The target is a pentatricopeptide (PPR) repeat protein from Thalictrum thalictroides.

Target sequence: MLGRSMKPDVVTYNSLIHGLCRFGRQKEALSLFEKMLSQNIKPNVTTCNILVDFLSKQGRMKDAFQIVEMMSHTGLKPDVVTYNSLIHGLCVLDQWNEAKKILVKIHGLCMTINGS

Starting minibinder sequence: SKIKQAKELLRQIKGLIRIMKRKKRYYKRKGDHYKANKTKEMIKELKNIKRDAEKRLKELEAEAQ

Backbone model:
């Protein structure tokens, strides 16, 4: 391991970001995410799902959707866990028609499971 | 109304779970364990969504009293 890299890997960043989110320190979690990007450590879907879940549970749906948009720009594809978190936040905010729109995306994923 | 919209979402989730359970059985019969496991994972997530929506619906119904 010493011959590869001394900087944190994606698993380490995910653990730290998750811990910061759990303790309500979202600014620090987002700052650590930005540091991850600046060090050329690529976020994966797990990274983004941690952030989307935390933001959605706080009712910060605009911020949660911004993370999802960033996923698209970096070649990451939202999965059913991503959309589950969004639906949760939308349901808490009583935005049921918006939650139905997200369910349509889950339906699409369900119909294409084998990836052709 | 919010209650009506929540009930409609739940109806759609339940229907999708039924579809996915049929797909899981089909893949298991064909021996496609990869697709069967993927289908099982999606059913689990759909059940999580259903549980959360049911909880919020109960809260809405209690508030309407």
């Amino acid at each position: 391991m010493l011959g590869r890299s001394m900087k944190p890997d994606v698993v380490t960043y995910n653990s730290l970001i998750h811990g910061l989110c759990r303790f309500g320190r979202q600014k620090e979690a987002l700052s650590l995410f930005e540091k991850m990007l600046s060090q050329n450590i690529k976020p994966n879907v797990t990274t983004c799902n941690i952030l989307v879940d935390f933001l959605s549970k706080q009712g910060r749906m605009k911020d949660a959707f911004q993370i999802v948009e960033m996923m698209s720009h970096t070649g990451l594809k939202p999965d059913v866990v991503t959309y589950n978190s969004l639906i949760h936040g939308l349901c808490v905010l009583d935005q049921w028609n918006e939650a139905k729109k997200i369910l349509v995306k889950i339906h699409g994923l369900c119909m294409t499971i084998n990836g052709s | 109304s919010k209650i009506k919209q929540a009930k409609e979402l739940l109806r759609q989730i339940k229907g999708l779970i039924r579809i996915m359970k049929r797909k899981k059985r089909y893949y298991k019969r064909k021996g496609d364990h990869y697709k069967a496991n993927k289908t099982k994972e999606m059913i689990k997530e759909l059940k999580n969504i259903k549980r959360d929506a049911e909880k919020r619906l109960k809260e809405l119904e209690a508030e309407a009293q």

All structures and rankings here come from computed predictions of the interface, and none is measured.

## Variant 1: Ile49Tyr

Ile49Tyr, in the binder's second helix, ranks worse than the starting design, which stays as the baseline. The mutation trades a branched aliphatic side chain for a larger aromatic ring with a hydroxyl. Neither design has a reliable placement on the target, so contacts cannot explain the result.

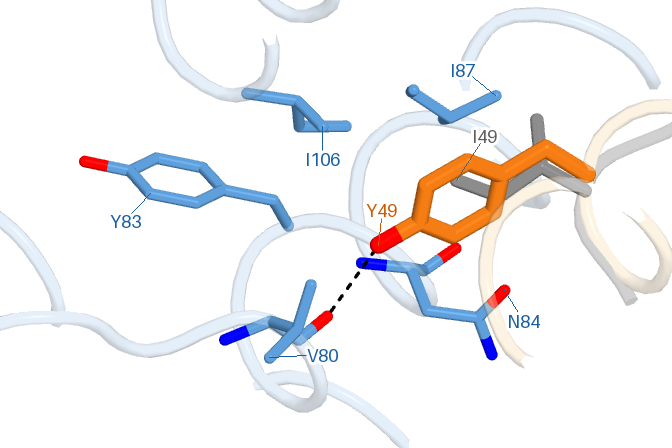
Ile49Tyr, with the old side chain in gray, the new one in orange, and target residues Val80, Tyr83, Asn84, Ile87 and Ile106 in blue. In every panel, a dashed line is a polar contact in that particular model; a bond that most other predictions lack is treated as absent in the text.

## Variant 2: Glu8Arg, Leu16Gln, Ala53Leu

Together, Glu8Arg, Leu16Gln and Ala53Leu rank worse than the baseline. In the first helix, a charge is reversed and a hydrophobic side chain turns polar, while the second helix gains bulk. The binder's position is still uncertain, and no single mutation can be blamed.

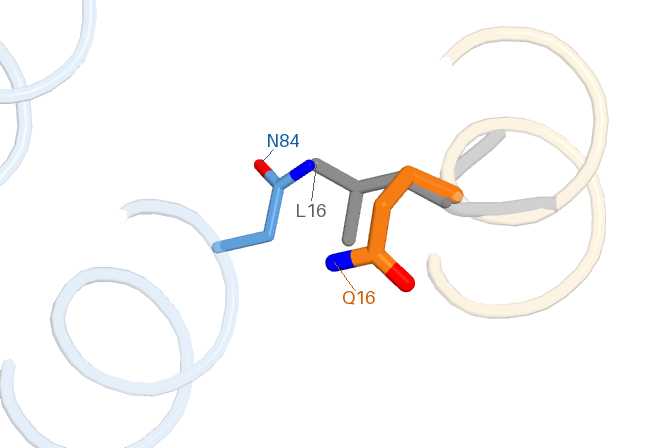
Leu16Gln and target Asn84, with the old binder laid onto the new pose.

## Variant 3: Gln5Leu, Leu16Met

Pairing Gln5Leu with Leu16Met also gives a worse ranking. Both lie in the first helix, where one removes a polar amide and the other substitutes a more flexible hydrophobic chain. There is no dependable interface from which to read a cause.

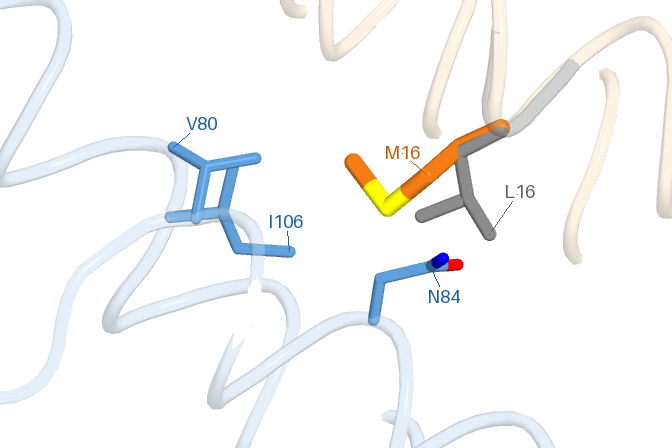
Leu16Met with target Val80, Asn84 and Ile106, the old binder superimposed on the new pose.

## Variant 4: Asn48Ser

Asn48Ser ranks about level with the baseline and is not kept. This second-helix position stays polar and uncharged while becoming smaller. As the binder's placement remains unsettled, the tie says little about what the position would need in a formed interface.

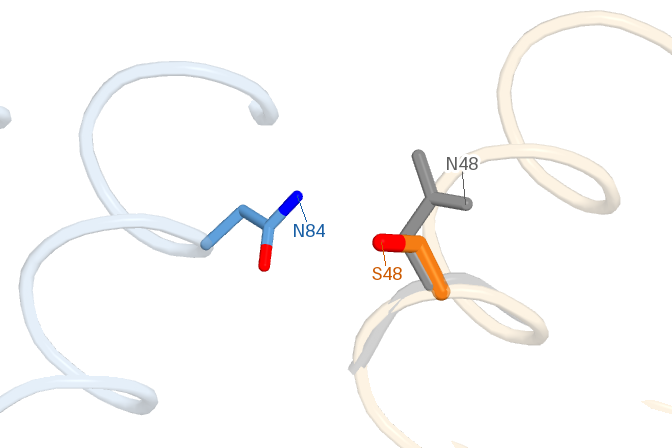
Asn48Ser beside target Asn84.

## Variant 5: Glu8Tyr, Met20Ile

With Glu8Tyr and Met20Ile, the design ranks worse. The first helix exchanges an acid for an aromatic ring, and a flexible methionine for a stiffer, beta-branched isoleucine. The modelled complex is too uncertain to assign either a partner on the target.

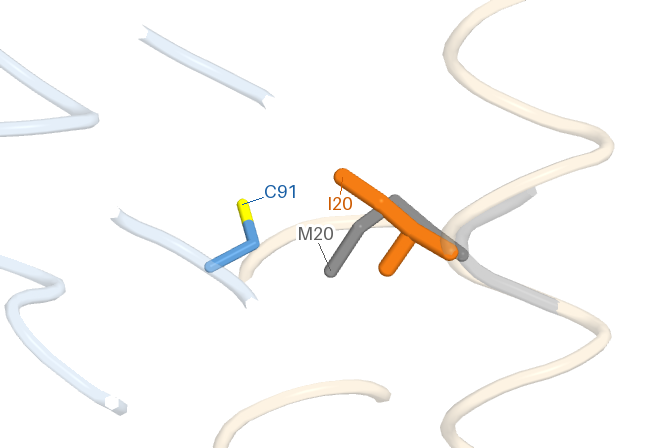
Met20Ile and target Cys91, with the old binder overlaid on the new pose.

## Variant 6: Leu16Ala, Lys23Arg

Leu16Ala plus Lys23Arg, both in the first helix, ranks worse than the baseline. Alanine removes most of a hydrophobic side chain, whereas arginine preserves a positive charge. The first is the larger chemical change, but neither is tested alone, and no trustworthy contacts separate them.

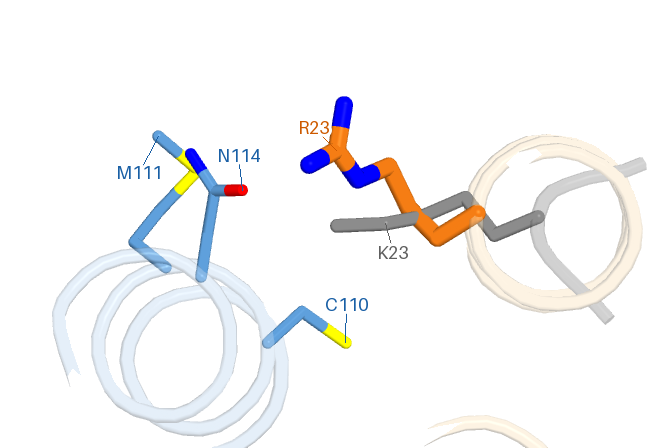
Lys23Arg near target Cys110, Met111 and Asn114.

## Variant 7: Leu9Trp, Lys38Thr

The ranking is worse for Leu9Trp combined with Lys38Thr. The first helix gains a bulky indole ring, and the second loses a positive charge. The added hydrophobic surface does not bring a well-defined pose here, and the cause of the decline is unclear.

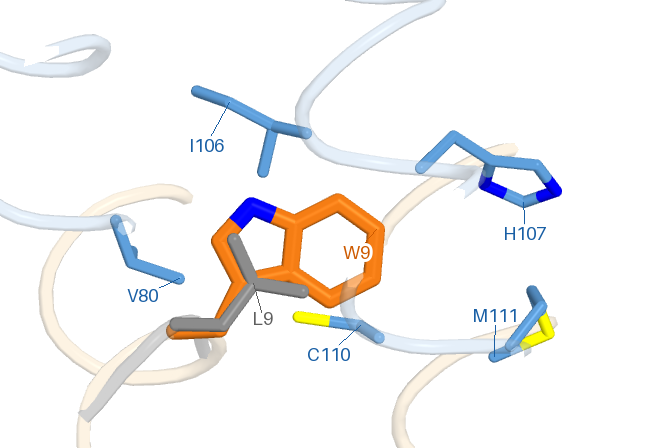
Leu9Trp with target Val80, Ile106, His107, Cys110 and Met111, the old binder laid onto the new pose.

## Variant 8: Ala53Lys

On its own, Ala53Lys ranks worse. A methyl group in the second helix becomes a long, positively charged chain. The position may prefer something small or neutral, though that is a weak inference while the binder has no settled placement.

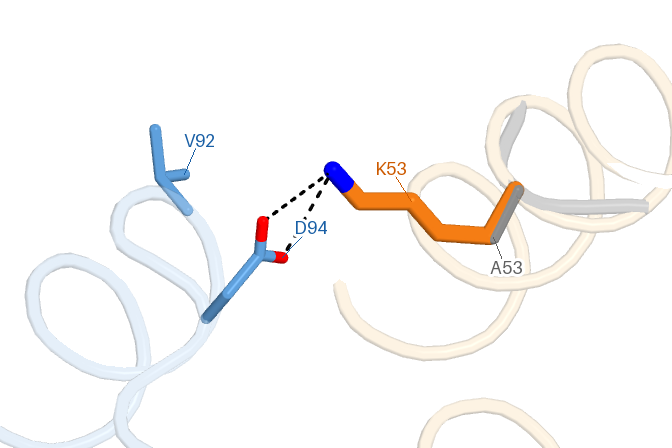
Ala53Lys with target Val92 and Asp94, the old binder superimposed on the new pose.

## Variant 9: Ala6Asn, Lys35Ala, Asp52Asn

Ala6Asn, Lys35Ala and Asp52Asn produce a design that ranks worse. Asparagine suits a helix less well than the alanine it replaces in the first helix, and the second helix loses one charge of each sign. The pose is again too doubtful to explain the outcome.

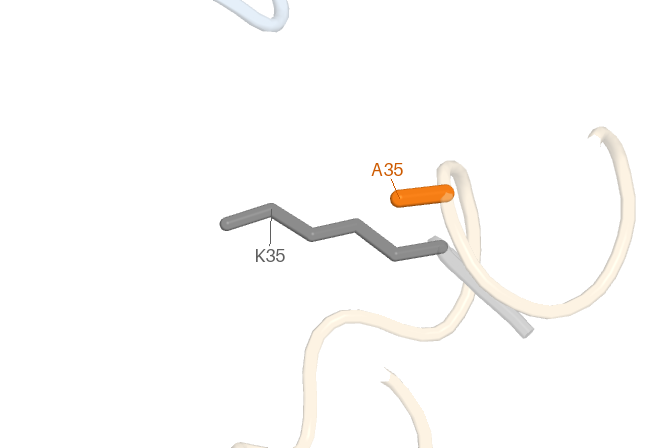
Lys35Ala, with the old binder laid onto the new pose and no target residue close enough to draw.

## Variant 10: Glu8Asp, Leu9Pro, Asp52Ile

The combination of Glu8Asp, Leu9Pro and Asp52Ile ranks worse. Proline cannot donate a backbone hydrogen bond and may disturb the first helix. That remains a guess, since one acid is shortened and another made hydrophobic at the same time, and no reliable contacts emerge.

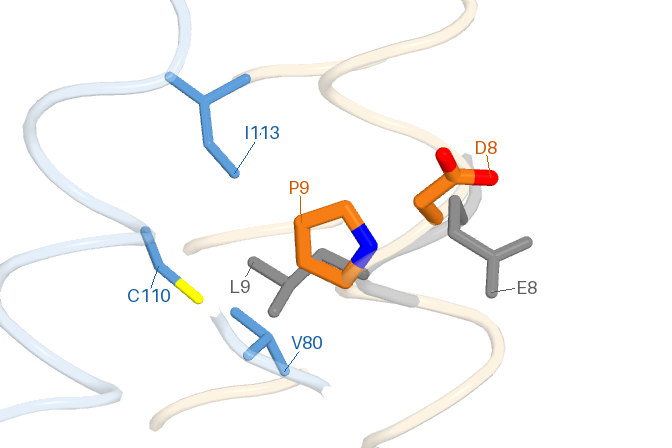
Leu9Pro and Glu8Asp with target Val80, Cys110 and Ile113, the old binder overlaid on the new pose.

## Variant 11: Met42Gln

Met42Gln ranks worse, so the starting design is still the baseline. Glutamine has roughly methionine's reach but ends in a polar amide. This suggests that hydrophobic character is useful at this second-helix position, although neither pose is firm enough to show why.

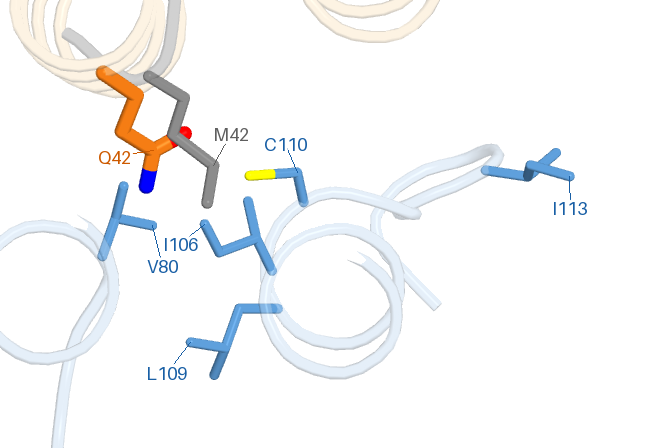
Met42Gln among target Val80, Ile106, Leu109, Cys110 and Ile113.

## Variant 12: Leu9Phe, Ile49Ser, Asp52Val

Leu9Phe, Ile49Ser and Asp52Val together rank far better, and all three enter the baseline. The binder now has a credible pose. From its first helix, Phe9 nestles among target Ile87, Cys91, Trp96, Ala99, Lys100 and Leu103, a largely hydrophobic patch suited to a phenyl ring. From its second helix, Ser49 hydrogen-bonds to target Asn84 and His88, and Val52 rests against that same histidine.

A plausible reading is that each helix now matches the surface it faces, with a ring on the nonpolar patch and a small hydroxyl by the polar residues. Tyrosine at binder position 49 also offers a hydroxyl but may be too large. The credit belongs to the three mutations as a set.

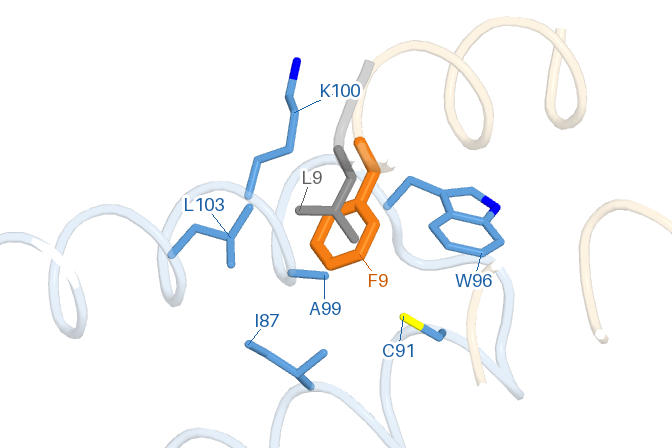
Leu9Phe among target Ile87, Cys91, Trp96, Ala99, Lys100 and Leu103.

## Variant 13: Leu46Phe

Leu46Phe ranks worse than the new baseline and is dropped. Leu46, in the binder's second helix, lies against target Ile106. Phenylalanine keeps that contact and adds target Cys110, while binder Leu60 gains a contact with target Trp96. However, binder Met20, Lys23 and Lys35 lose their packing against target Ile106, Cys110 and Ile113, respectively. The larger ring probably shifts the fit, gaining local contact at its neighbors' expense.

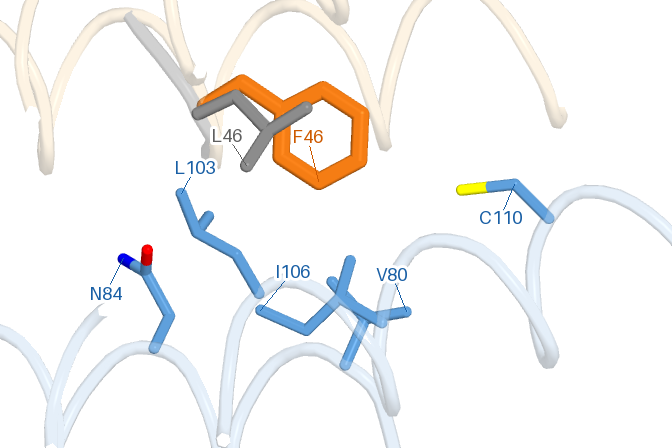
Leu46Phe with target Val80, Asn84, Leu103, Ile106 and Cys110.

## Variant 14: Phe9Trp, Ser49His, Ala53Tyr

With Phe9Trp, Ser49His and Ala53Tyr, the design ranks far worse, and the baseline stands. The binder adopts a different pose. Its Trp9 leaves the hydrophobic patch and only grazes target Asn84. Its His49 meets target Leu103 and Ile106 in place of serine's hydrogen-bond partners, and position 53 moves from target Trp96 to Val80 and Cys110.

All three side chains grow, so the earlier arrangement may lack room for them. This fits the earlier results with larger residues at these positions, but does not identify which mutation displaces the binder.

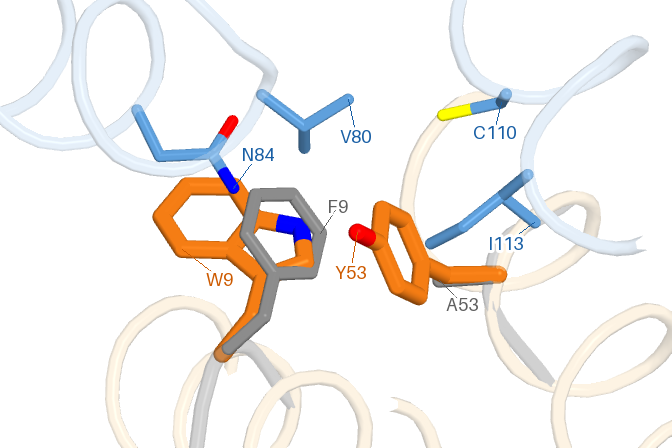
Phe9Trp and Ala53Tyr with target Val80, Asn84, Cys110 and Ile113, the old binder laid onto the new pose.

## Variant 15: Glu8Ser, Ile19Leu

Glu8Ser with Ile19Leu ranks better, and both first-helix mutations are carried forward. Binder Glu8 only brushes target Lys100, whereas Ser8 hydrogen-bonds to it, a reminder that opposite charges do not guarantee a salt bridge. Binder Ile19 has no consistent partner, but Leu19 leans on target His107, perhaps because leucine branches farther from the backbone.

Binder Gln12 and Leu16 also gain packing against target Leu103 and Ile106, respectively. The helix seems to sit more snugly, though the share of each mutation is unknown.

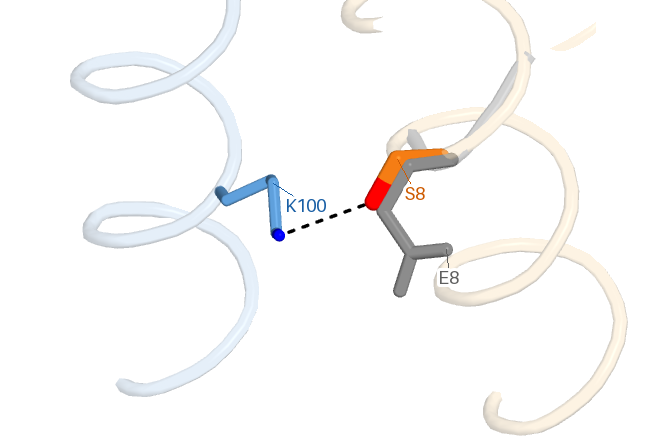
Glu8Ser beside target Lys100.

## Variant 16: Glu45His

Glu45His earns a better ranking and joins the baseline. In the binder's second helix, Glu45 touches target Val80 and hydrogen-bonds to target Asn84 through both backbone and side chain. Histidine gives up the side-chain bond, keeps the backbone one, and extends the packing to target Val81. A mostly neutral ring probably suits these valines better than a carboxylate, enough to outweigh the lost bond.

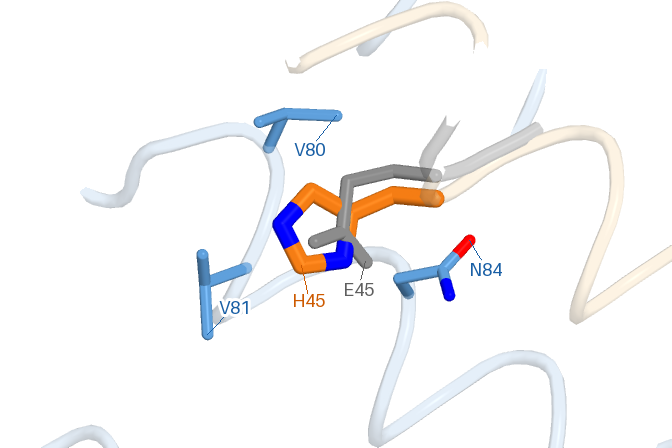
Glu45His with target Val80, Val81 and Asn84.

## Variant 17: Leu16Tyr, Arg56Ala

Leu16Tyr and Arg56Ala together rank far worse, and neither is kept. In the first helix, binder Leu16 contacts target Ile106 and His107, while tyrosine exchanges Ile106 for target Leu103. Nearby, binder Gln12 loses its hydrogen bond and packing with target Lys100, and binder Leu19 loses target His107.

In the second helix, Ala56 still touches target Trp96 but cannot make arginine's salt bridge to target Asp94. Crowding by the ring, loss of the charge pair, or both could account for the fall.

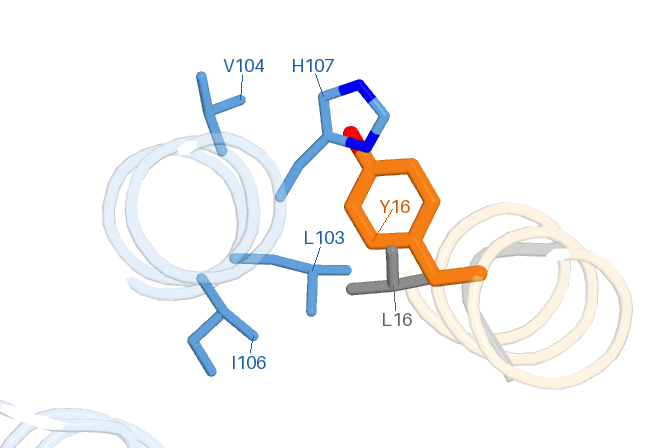
Leu16Tyr with target Leu103, Val104, Ile106 and His107.

## Variant 18: Met20Leu

Met20Leu leaves the ranking essentially unchanged, so the baseline keeps methionine. Either side chain reaches target Cys110 from the first helix, suggesting that both supply adequate hydrophobic contact. Binder Lys23 loses its own contact with that cysteine at no evident cost.

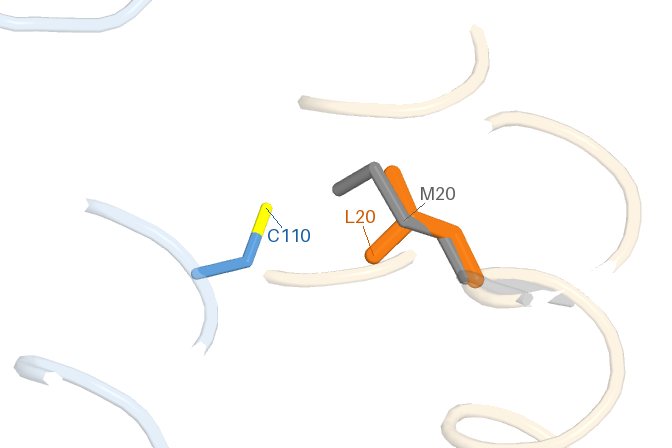
Met20Leu beside target Cys110.

## Variant 19: Gln12Glu, Met20Leu, Tyr26Glu

Gln12Glu, Met20Leu and Tyr26Glu, all in the first helix, rank about the same as the baseline and are not adopted. Binder Glu12 still lies against target Lys100 but loses glutamine's hydrogen bond to that residue's backbone and its contact with target Leu103. Binder Leu20 again keeps target Cys110 as binder Lys23 loses it, and position 26 has no regular partner in either form.

Glutamate cannot donate the hydrogen bond that glutamine does. Attraction to the lysine might compensate, but no salt bridge appears, and the contacts do not explain the tie.

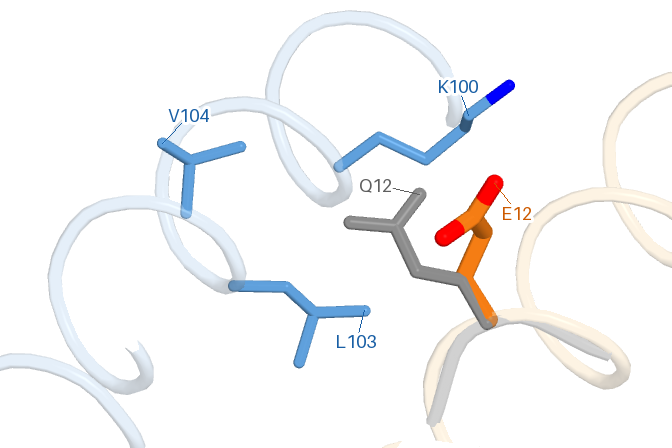
Gln12Glu with target Lys100, Leu103 and Val104.

## The final design and what the target favors

The best design overall is variant 16, which carries Glu8Ser, Leu9Phe, Ile19Leu, Glu45His, Ile49Ser and Asp52Val. It ranks far better than the start, and its interface is predicted with confidence.

Final sequence: SKIKQAKSFLRQIKGLIRLMKRKKRYYKRKGDHYKANKTKEMIKHLKNSKRVAEKRLKELEAEAQ

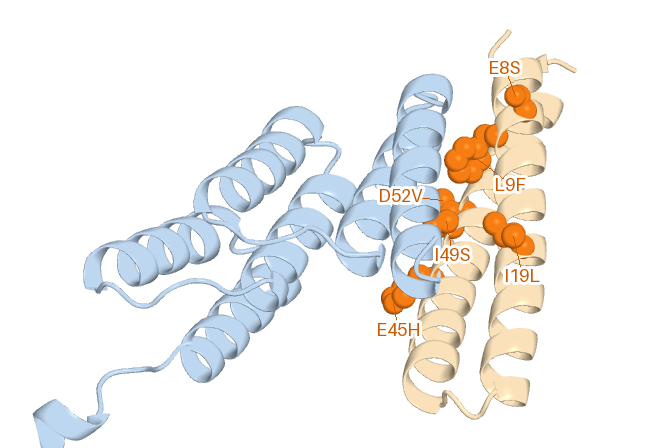
The whole final complex, with the target in pale blue, the binder in pale orange, and side chains that differ from the start as orange spheres.

On the binder's first helix, the predictions favor phenylalanine at position 9 for the hydrophobic patch around target Trp96 and Leu103, and leucines at 16 and 19 along target Ile106 and His107. Serine at 8 supplies a hydrogen bond to target Lys100, and position 20 accepts methionine or leucine against target Cys110. Binder Tyr27, never varied, hydrogen-bonds to target Ile113 and Asn114.

On the second helix, they favor a small polar residue at 49 for target Asn84 and His88, with valine at 52 alongside, and histidine at 45 against target Val80 and Val81. Binder Met42 and Leu46 provide hydrophobic packing, and binder Arg56 pairs with target Asp94.

The predictions disfavor extra bulk at binder positions 46, 49 and 53, tryptophan or proline at 9, a polar amide at 42, replacement of Leu16, and removal of the charge at 56. Many of these preferences rest on combined mutations and so remain tentative. Overall, the modelled interface favors hydrophobic side chains sized to fit, with polar groups placed where the target offers a partner.